# An antibody Fv against an AtuA-like ferredoxin-fold protein

The target was a bacterial protein containing an AtuA-like ferredoxin-fold domain, possibly represented here by that domain alone. Its binding site spanned strands, loops and helices, mixing charged side chains with hydrophobic patches.

Target sequence: MEKIYLREIAHGRSGDKGNISNICVYARDERDYEFIKEFLTVEKVKQHFKDMVKGDITRYEVESLKGFNFVLKDALGGGATTSLRLDSLGKSMGSAMMRIEIDKEDYMNYRKGIKNEK

Starting Fv: VH: EVQLVESGGGLVQPGGSLRLSCAASGFRLVIENMNWVRQAPGKGLEWVGEIRNLLNGGTTHYAESVKGRFTISRDDSKNSLYLQMNSLKTEDTAVYYCAREKEYDDDDDDDDEDDDPWGQGTTVTVSS VL: DIVMTQTPLSLSVTPGQPASISCKSSQSLLSNLGRSQLNWVLQKPGQSPQRLIYEASFRVSGVPDRFSGSGSGTDFTLKISRVEAEDVGVYYCMQEFNGLTFGQGTKLEIK

The two are predicted to dock like this:
């Protein structure tokens, strides 16, 4: 009740299926781009994936598409270890990222704020 | 819900050109990895090429048999995928399908995310 | 580059009997997420292809449970526990690990 999932305001899509090296995130509503930009930091993403992401993560921002590309450098080990973690995170890295939780009040305050600026 | 409709096929002479279209509905094509697949008469399915989602650079990749002759593109405003075919050969005669690369996840209510139809295809005939 | 090899290339099956199709890939299809990027696709006569199985063993929604997939890495099997008349067509294994490539197809007929 007090939290919502990132998927409620964004779409996530893995870049390559066999050798996933990045995760693409699109805002569902363009007005939420700035909220996601402030919320979905590299640190938050790294914390969410924990030891599944062993290398650096770089976020690229593409405002014209209202989206982000998270590049994962040497992030994933193949085989059994990755498989065991994937069941708890979902079927793909894209869908796993969409399970990140947002404080619902923070999001609603954001939406309220942008209405007042218009 | 999810639909793909191919069009633009026809009869063309060797060396000619055609542009195929794939209209998508029920999802945003620009955020998906899309593929072209063909089937020559009496033969099996053959991959032609792909285009990756736009945030991932929108890069294209092709089968060796068509590399340099075929170009995949898309138009977000029309939610459409295209295959430009140049220098056509008789062995390019086939039914052409577009298909999206399915990424399955747990947030699916077993509706749109699991629904991955192919279109009806469009026929290209290359003969003199 | 990934070559998919299906056996047999043709099956003739009495209704109600089981069928089994093998698929081998020239390299591992195990993704860095630990899932095999192998699909089974059916093309019924006069129809477009349709996906039956994804990630080696998961049925697409609406596919009858008499279809089952197994295997990992390079060796995969599709089984139909009891073949029905509506199951006729050509079955393809298809990899999604790097690009897409198809096996040669297995034509299933009812005798």
């Amino acid at each position: 009740m007090e939290k919502i999932y990132l998927r409620e305001i964004a779409h996530g899509r893995s870049g390559d299926k066999g050798n996933i090296s990045n995760i693409c995130v699109y805002a569902r509503d363009e007005r939420d781009y700035e909220f996601i930009k402030e919320f979905l930091t590299v640190e938050k993403v790294k914390q969410h994936f924990k030891d599944m992401v062993k290398g650096d993560i770089t976020r690229y921002e593409v405002e014209s598409l209202k989206g982000f590309n998270f590049v994962l450098k040497d992030a994933l080990g193949g085989g059994a270890t990755t498989s065991l973690r994937l069941d708890s995170l979902g079927k793909s890295m894209g869908s796993a990222m969409m399970r990140i939780e947002i404080d619902k009040e923070d999001y609603m305050n954001y939406r309220k704020g942008i209405k007042n600026e218009k | 819900e999810v639909q793909l409709v191919e069009s633009g096929g026809g009869l063309v002479q060797p060396g000619g050109s055609l542009r195929l279209s794939c209209a998508a509905s029920g999802f945003r094509l620009v955020i998906e990895n899309m593929n072209w697949v063909r089937q020559a008469p009496g033969k099996g399915l053959e991959w032609v090429g792909e285009i990756r989602n736009l945030l991932n650079g929108g890069t294209t990749h092709y089968a060796e048999s068509v590399k340099g002759r075929f170009t995949i593109s898309r138009d977000d405003s029309k939610n459409s995928l295209y295959l430009q075919m140049n220098s056509l050969k008789t062995e390019d005669t086939a039914v052409y399908y577009c298909a999206r690369e399915k990424e399955y996840d747990d947030d699916d209510d077993d509706d749109d995310e699991d629904d991955d139809p192919w279109g009806q295809g469009t026929t290209v005939t290359v003969s003199s | 580059d990934i070559v998919m090899t299906q056996t047999p290339l043709s099956l003739s099956v009495t209704p109600g009997q089981p069928a089994s199709i093998s698929c081998k890939s020239s390299q591992s299809l195990l993704s860095n997420l630990g899932r095999s990027q192998l699909n089974w696709v059916l093309q019924k006569p006069g129809q477009s292809p349709q996906r039956l199985i994804y990630e080696a063993s998961f049925r697409v929604s609406g596919v009858p449970d008499r279809f089952s997939g197994s295997g990992s890495g390079t060796d995969f099997t599709l089984k139909i526990s009891r073949v029905e008349a509506e199951d006729v067509g050509v079955y393809y294994c298809m990899q999604e690990f790097n690009g897409l490539t198809f096996g040669q197809g297995t034509k299933l007929e009812i005798k």

Binder residues carry the prefix HC (heavy chain) or LC (light chain), target residues carry none, and numbering is sequential along each chain. Every structure and binding outcome was computed, and nothing was measured.

## Step 1: HC Val30 to Ile and HC Asn53 to Asp

In the starting design, the first lead, HC Val30 made no steady contact and HC Asn53 grazed Arg13, Gly15 and Cys24. The mutations pushed predicted binding downward. The complex could not be modelled reliably, leaving the loss unexplained.

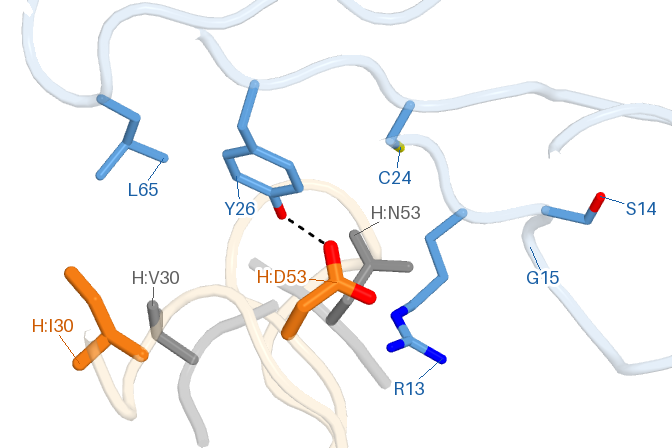
HC Val30 to Ile and HC Asn53 to Asp near Arg13, Gly15 and Cys24, with old side chains gray, new ones orange and target residues blue. Each close-up shows one of several predicted models, with close polar atoms joined by dashes; some don't hold up in repeat predictions, and the text doesn't count them.

## Step 2: HC Asn56 to Phe and HC Glu101 to Asp

HC Asn56 hydrogen-bonded to Asn22, while HC Glu101 touched Lys17 and bonded through its backbone to Arg13. According to the prediction, the variant bound worse than the current lead. The phenyl ring lay against Ile20, Asn22 and Val71, and the aspartate paired with Lys17. The pose shifted and HC Arg52 lost its salt bridge to Asp16, which may have outweighed these gains.

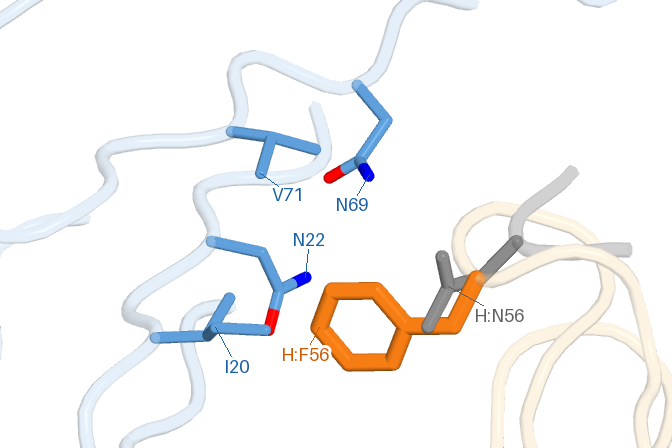
HC Asn56 to Phe beside Ile20, Asn22 and Val71, with the old binder overlaid on the new pose.

## Step 3: HC Asn56 to Tyr and LC Leu33 to Phe

HC Asn56 bonded to Asn22, and LC Leu33 nestled among Ile20, Thr82, Leu86, Ser92 and Met93. In this variant, modelled recognition was poorer. The tyrosine kept the Asn22 bond, but the pose moved and the phenylalanine met Asp16, Ser21, Ala75, Leu76 and Met93. Either ring may have been too bulky for the original arrangement.

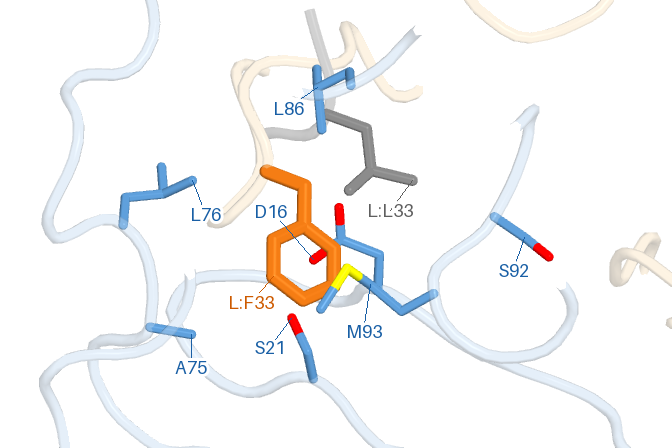
LC Leu33 to Phe among Asp16, Leu76, Leu86 and Met93.

## Step 4: LC Asn32 to Ala

LC Asn32 touched Asn19, Ile20 and Leu76 and hydrogen-bonded to the backbones of Gly18 and Ile20. The variant was computed to perform on par with the current lead and was not adopted. Alanine retained only the main-chain bond to Gly18, suggesting that the amide added little in this pose.

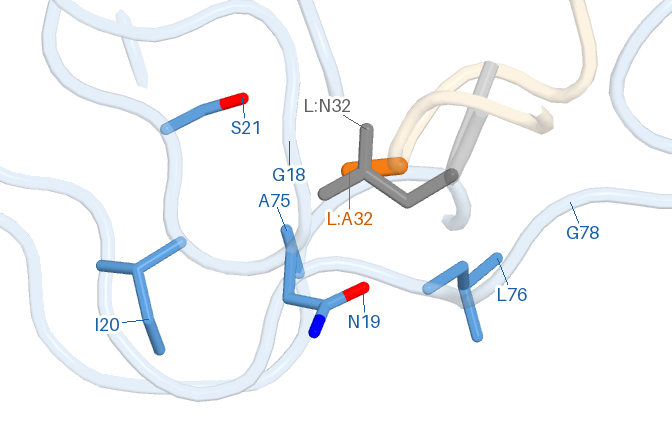
LC Asn32 to Ala beside Gly18, Asn19, Ile20 and Leu76.

## Step 5: LC Leu33 to Thr

LC Leu33 occupied the largely hydrophobic patch around Ile20, Leu86 and Met93. Threonine was predicted to benefit binding, and the variant became the current lead. The new residue touched Leu76 and hydrogen-bonded to Asp16 through both hydroxyl and backbone, while LC Arg35 reached the Lys91 backbone. A small donor beside a carboxylate apparently more than repaid salt bridges lost elsewhere.

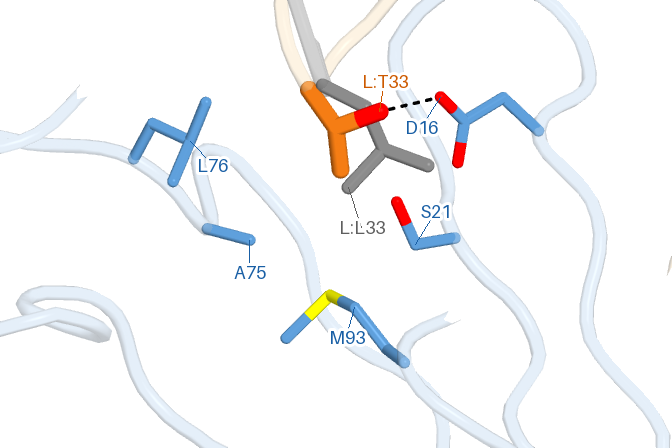
LC Leu33 to Thr near Asp16, Leu76 and Met93, with the old binder overlaid on the new pose.

## Step 6: HC Arg52 to Trp and HC Asp105 to Leu

HC Arg52 now rested against Lys17 despite their like charges, and HC Asp105 formed a salt bridge with Arg13. These mutations drove expected binding down. Tryptophan scarcely reached Lys17, while leucine touched Ser92 and made a main-chain bond with Ser14. Giving up the Arg13 salt bridge was one plausible cost.

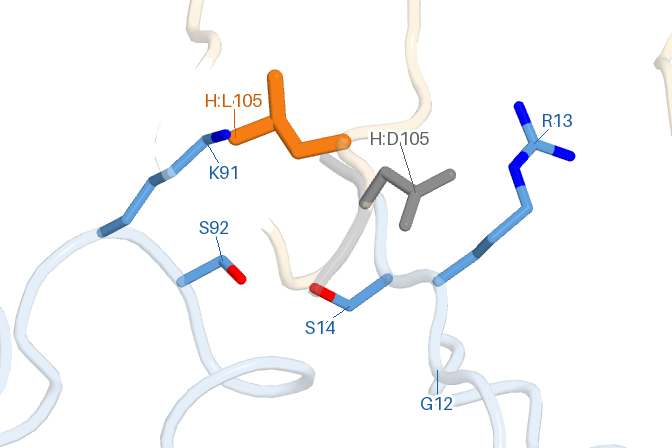
HC Asp105 to Leu near Arg13, Ser14 and Ser92.

## Step 7: HC Glu50 to Ile and HC Glu103 to Ser

HC Glu50 formed a salt bridge with Lys17, as HC Glu103 did with Arg13. The prediction had this variant binding less well than the current lead. Isoleucine made no lasting contact, and serine offered Arg13 only a hydrogen bond. Removing acids that faced basic residues probably weakened the attraction.

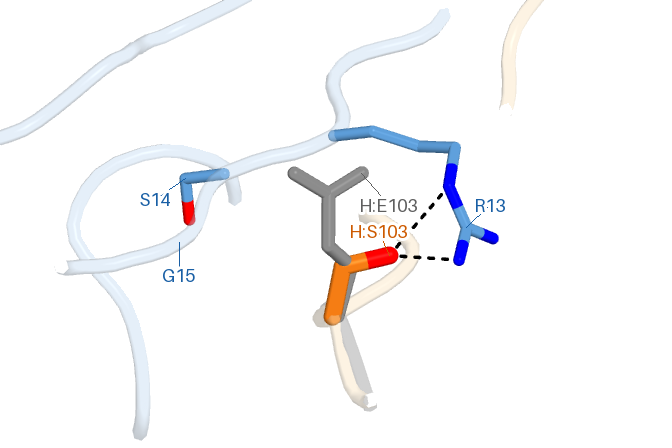
HC Glu103 to Ser beside Arg13, Ser14 and Gly15.

## Step 8: HC Asn56 to Thr and LC Phe97 to Tyr

HC Asn56 touched and hydrogen-bonded to Asn22, and LC Phe97 lay against Gly18, bonded backbone to backbone. Predicted recognition was better, and both mutations entered the current lead. Threonine fitted against Asn22 and Asn69, tyrosine preserved the Gly18 contacts, and HC Glu103 gained contact with Gly15. Compact packing at HC position 56 may have helped, although neither mutation was tested alone.

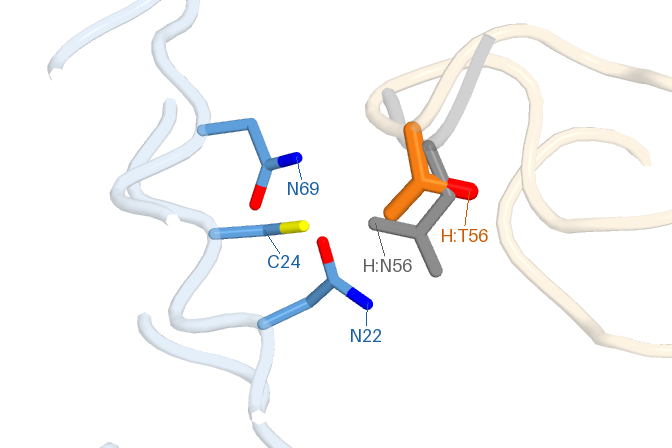
HC Asn56 to Thr beside Asn22, Cys24 and Asn69.

## Step 9: HC Thr56 to Leu and LC Asn32 to Pro

HC Thr56 touched Asn22 and Asn69, while LC Asn32 now bonded to Ser21 and the backbones of Gly18 and Leu72. In the model, the variant performed far worse than the current lead. Leucine kept only Asn22, and proline merely leaned on Asp16 and Asn19. Lacking both a backbone NH and a polar side chain, proline probably dismantled the local hydrogen bonding.

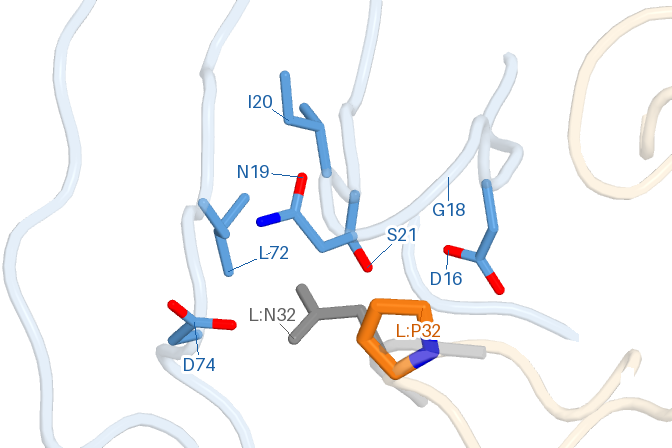
LC Asn32 to Pro among Asp16, Gly18, Asn19, Ser21 and Leu72.

## Step 10: LC Asn32 to Gln

Here LC Asn32, bonded to Gly18, Ser21 and Leu72, was lengthened by one methylene. The mutation was predicted to be detrimental. Glutamine kept those partners and added others, but LC Thr33 lost its backbone bond to Asp16 and HC Glu50 its salt bridge to Lys17. Accommodating the longer amide seemingly cost more elsewhere than it earned locally.

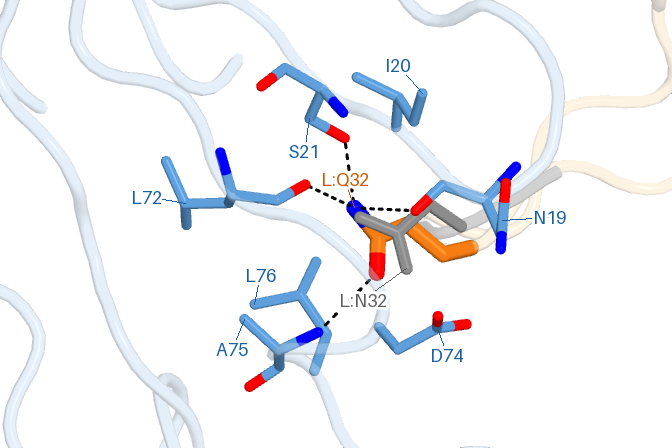
LC Asn32 to Gln among Asn19, Ser21, Leu72 and Ala75.

## Step 11: HC Tyr104 to Trp and HC Asp107 to Val

HC Tyr104 touched Lys91 and Ser92 and shared a main-chain bond with Ser14, whereas HC Asp107 had no stable partner. Together the mutations pushed computed binding upward, and both joined the current lead.

Tryptophan lay across Arg13, Ser14, Gly15, Asn22 and Cys24. Valine bonded backbone to backbone with Gly12 and settled against Gly94, Ser95 and Met98, while HC Asp105 took over the Ser14 bond. Burying strand and helix surface likely offset the lost salt bridge between HC Glu103 and Arg13, though the credit could not be apportioned.

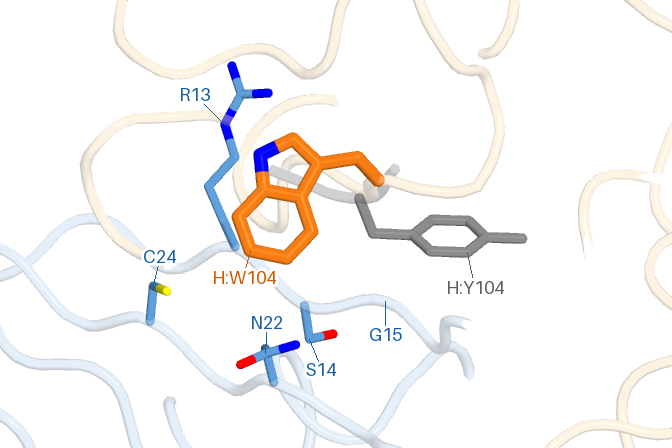
HC Tyr104 to Trp near Arg13, Gly15, Asn22 and Cys24, with the old binder overlaid on the new pose.

## Step 12: LC Asn32 to Phe and LC Arg35 to Leu

The bonds of LC Asn32 now extended to the Asp74 and Ala75 backbones, and LC Arg35 bonded to that of Lys91. Modelled recognition was poorer in this variant. In a shifted pose, phenylalanine touched Ser21, Leu76 and Met93, and leucine touched Lys91. Nonpolar contact apparently could not replace the hydrogen bonds.

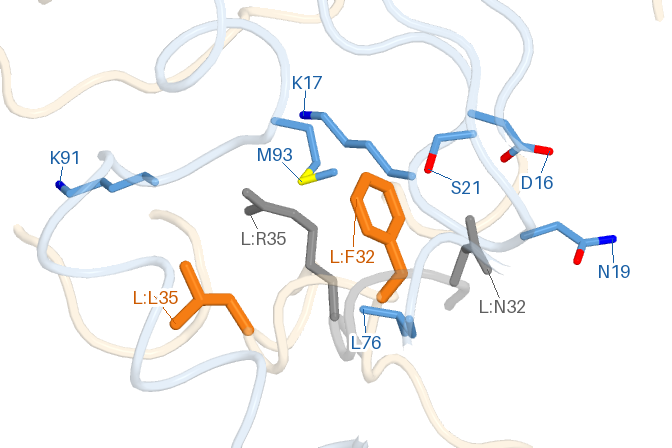
LC Asn32 to Phe and LC Arg35 to Leu near Ser21, Leu76, Lys91 and Met93.

## Step 13: HC Glu32 to Val and LC Tyr97 to Gln

HC Glu32 formed a salt bridge with Arg13, and LC Tyr97 held Gly18 by packing and a main-chain bond. The variant was predicted to bind worse than the current lead. Both replacements only brushed those partners, and LC Gln37 lost contacts with Asp16 and Gly18. The missing charge, the missing ring or both could have been responsible.

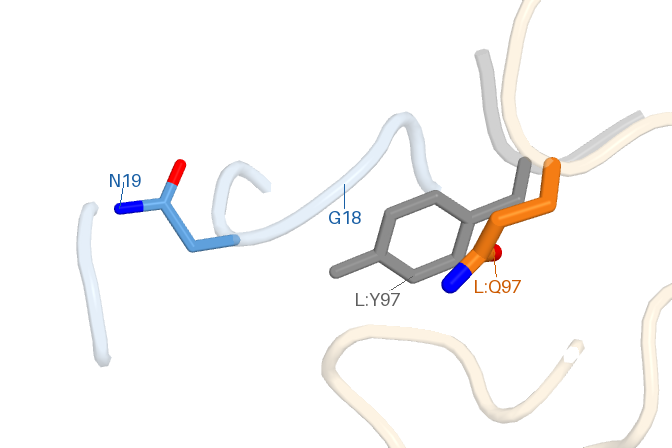
LC Tyr97 to Gln beside Gly18 and Asn19.

## Step 14: HC Arg52 to Lys and HC Glu101 to Asp

HC Arg52 lay against Lys17, with which HC Glu101 formed a salt bridge. The variant's computed performance fell below that of the current lead. Aspartate kept the bridge, but the new lysine stayed near Lys17 without packing against it, and HC Glu50 and LC Gly99 lost their bonds to that residue. Side-chain reach and shape therefore seemed to matter alongside charge.

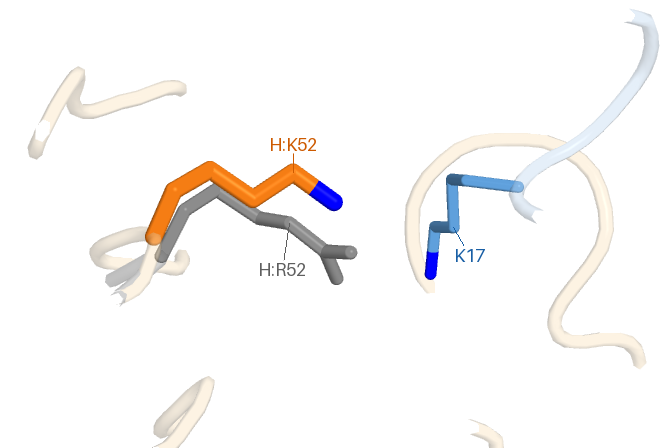
HC Arg52 to Lys beside Lys17.

## The resulting design

The best design was the lead from step 11, predicted to bind far better than the start and with a confidently modelled interface. It carried HC Asn56 to Thr, HC Tyr104 to Trp, HC Asp107 to Val, LC Leu33 to Thr and LC Phe97 to Tyr.

Final Fv: VH: EVQLVESGGGLVQPGGSLRLSCAASGFRLVIENMNWVRQAPGKGLEWVGEIRNLLTGGTTHYAESVKGRFTISRDDSKNSLYLQMNSLKTEDTAVYYCAREKEWDDVDDDDDEDDDPWGQGTTVTVSS VL: DIVMTQTPLSLSVTPGQPASISCKSSQSLLSNTGRSQLNWVLQKPGQSPQRLIYEASFRVSGVPDRFSGSGSGTDFTLKISRVEAEDVGVYYCMQEYNGLTFGQGTKLEIK

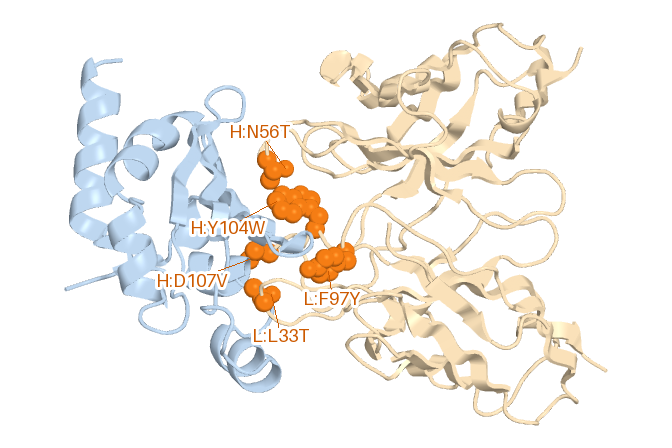
The final complex, with the target pale blue, the binder pale orange and side chains that differ from the start as orange spheres.

## What the target asked of a binder

The predictions favored a binder that gripped the stretch from Gly12 to Gly18. Acids answered its basic residues, with HC Glu32 and HC Asp106 at Arg13, and HC Glu50 and HC Glu101 at Lys17. Short polar side chains suited the neighboring surface: LC Thr33 bonded to Asp16, and LC Asn32, though dispensable in the starting pose, came to link Ser21 with the backbone around Asp74.

For packing, the favored combination was a broad aromatic at HC 104, a small hydrophobe at HC 107, a compact residue at HC 56 and a ring at LC 97. These preferences, like those for the acids, rested on paired mutations. HC Leu54 and HC Leu55 covered Leu65 but were never varied.

The predictions argued against stripping acids from around Arg13 and Lys17, enlarging HC 56, placing proline or longer side chains at LC 32, and assuming that charge-preserving swaps near Lys17 would be harmless.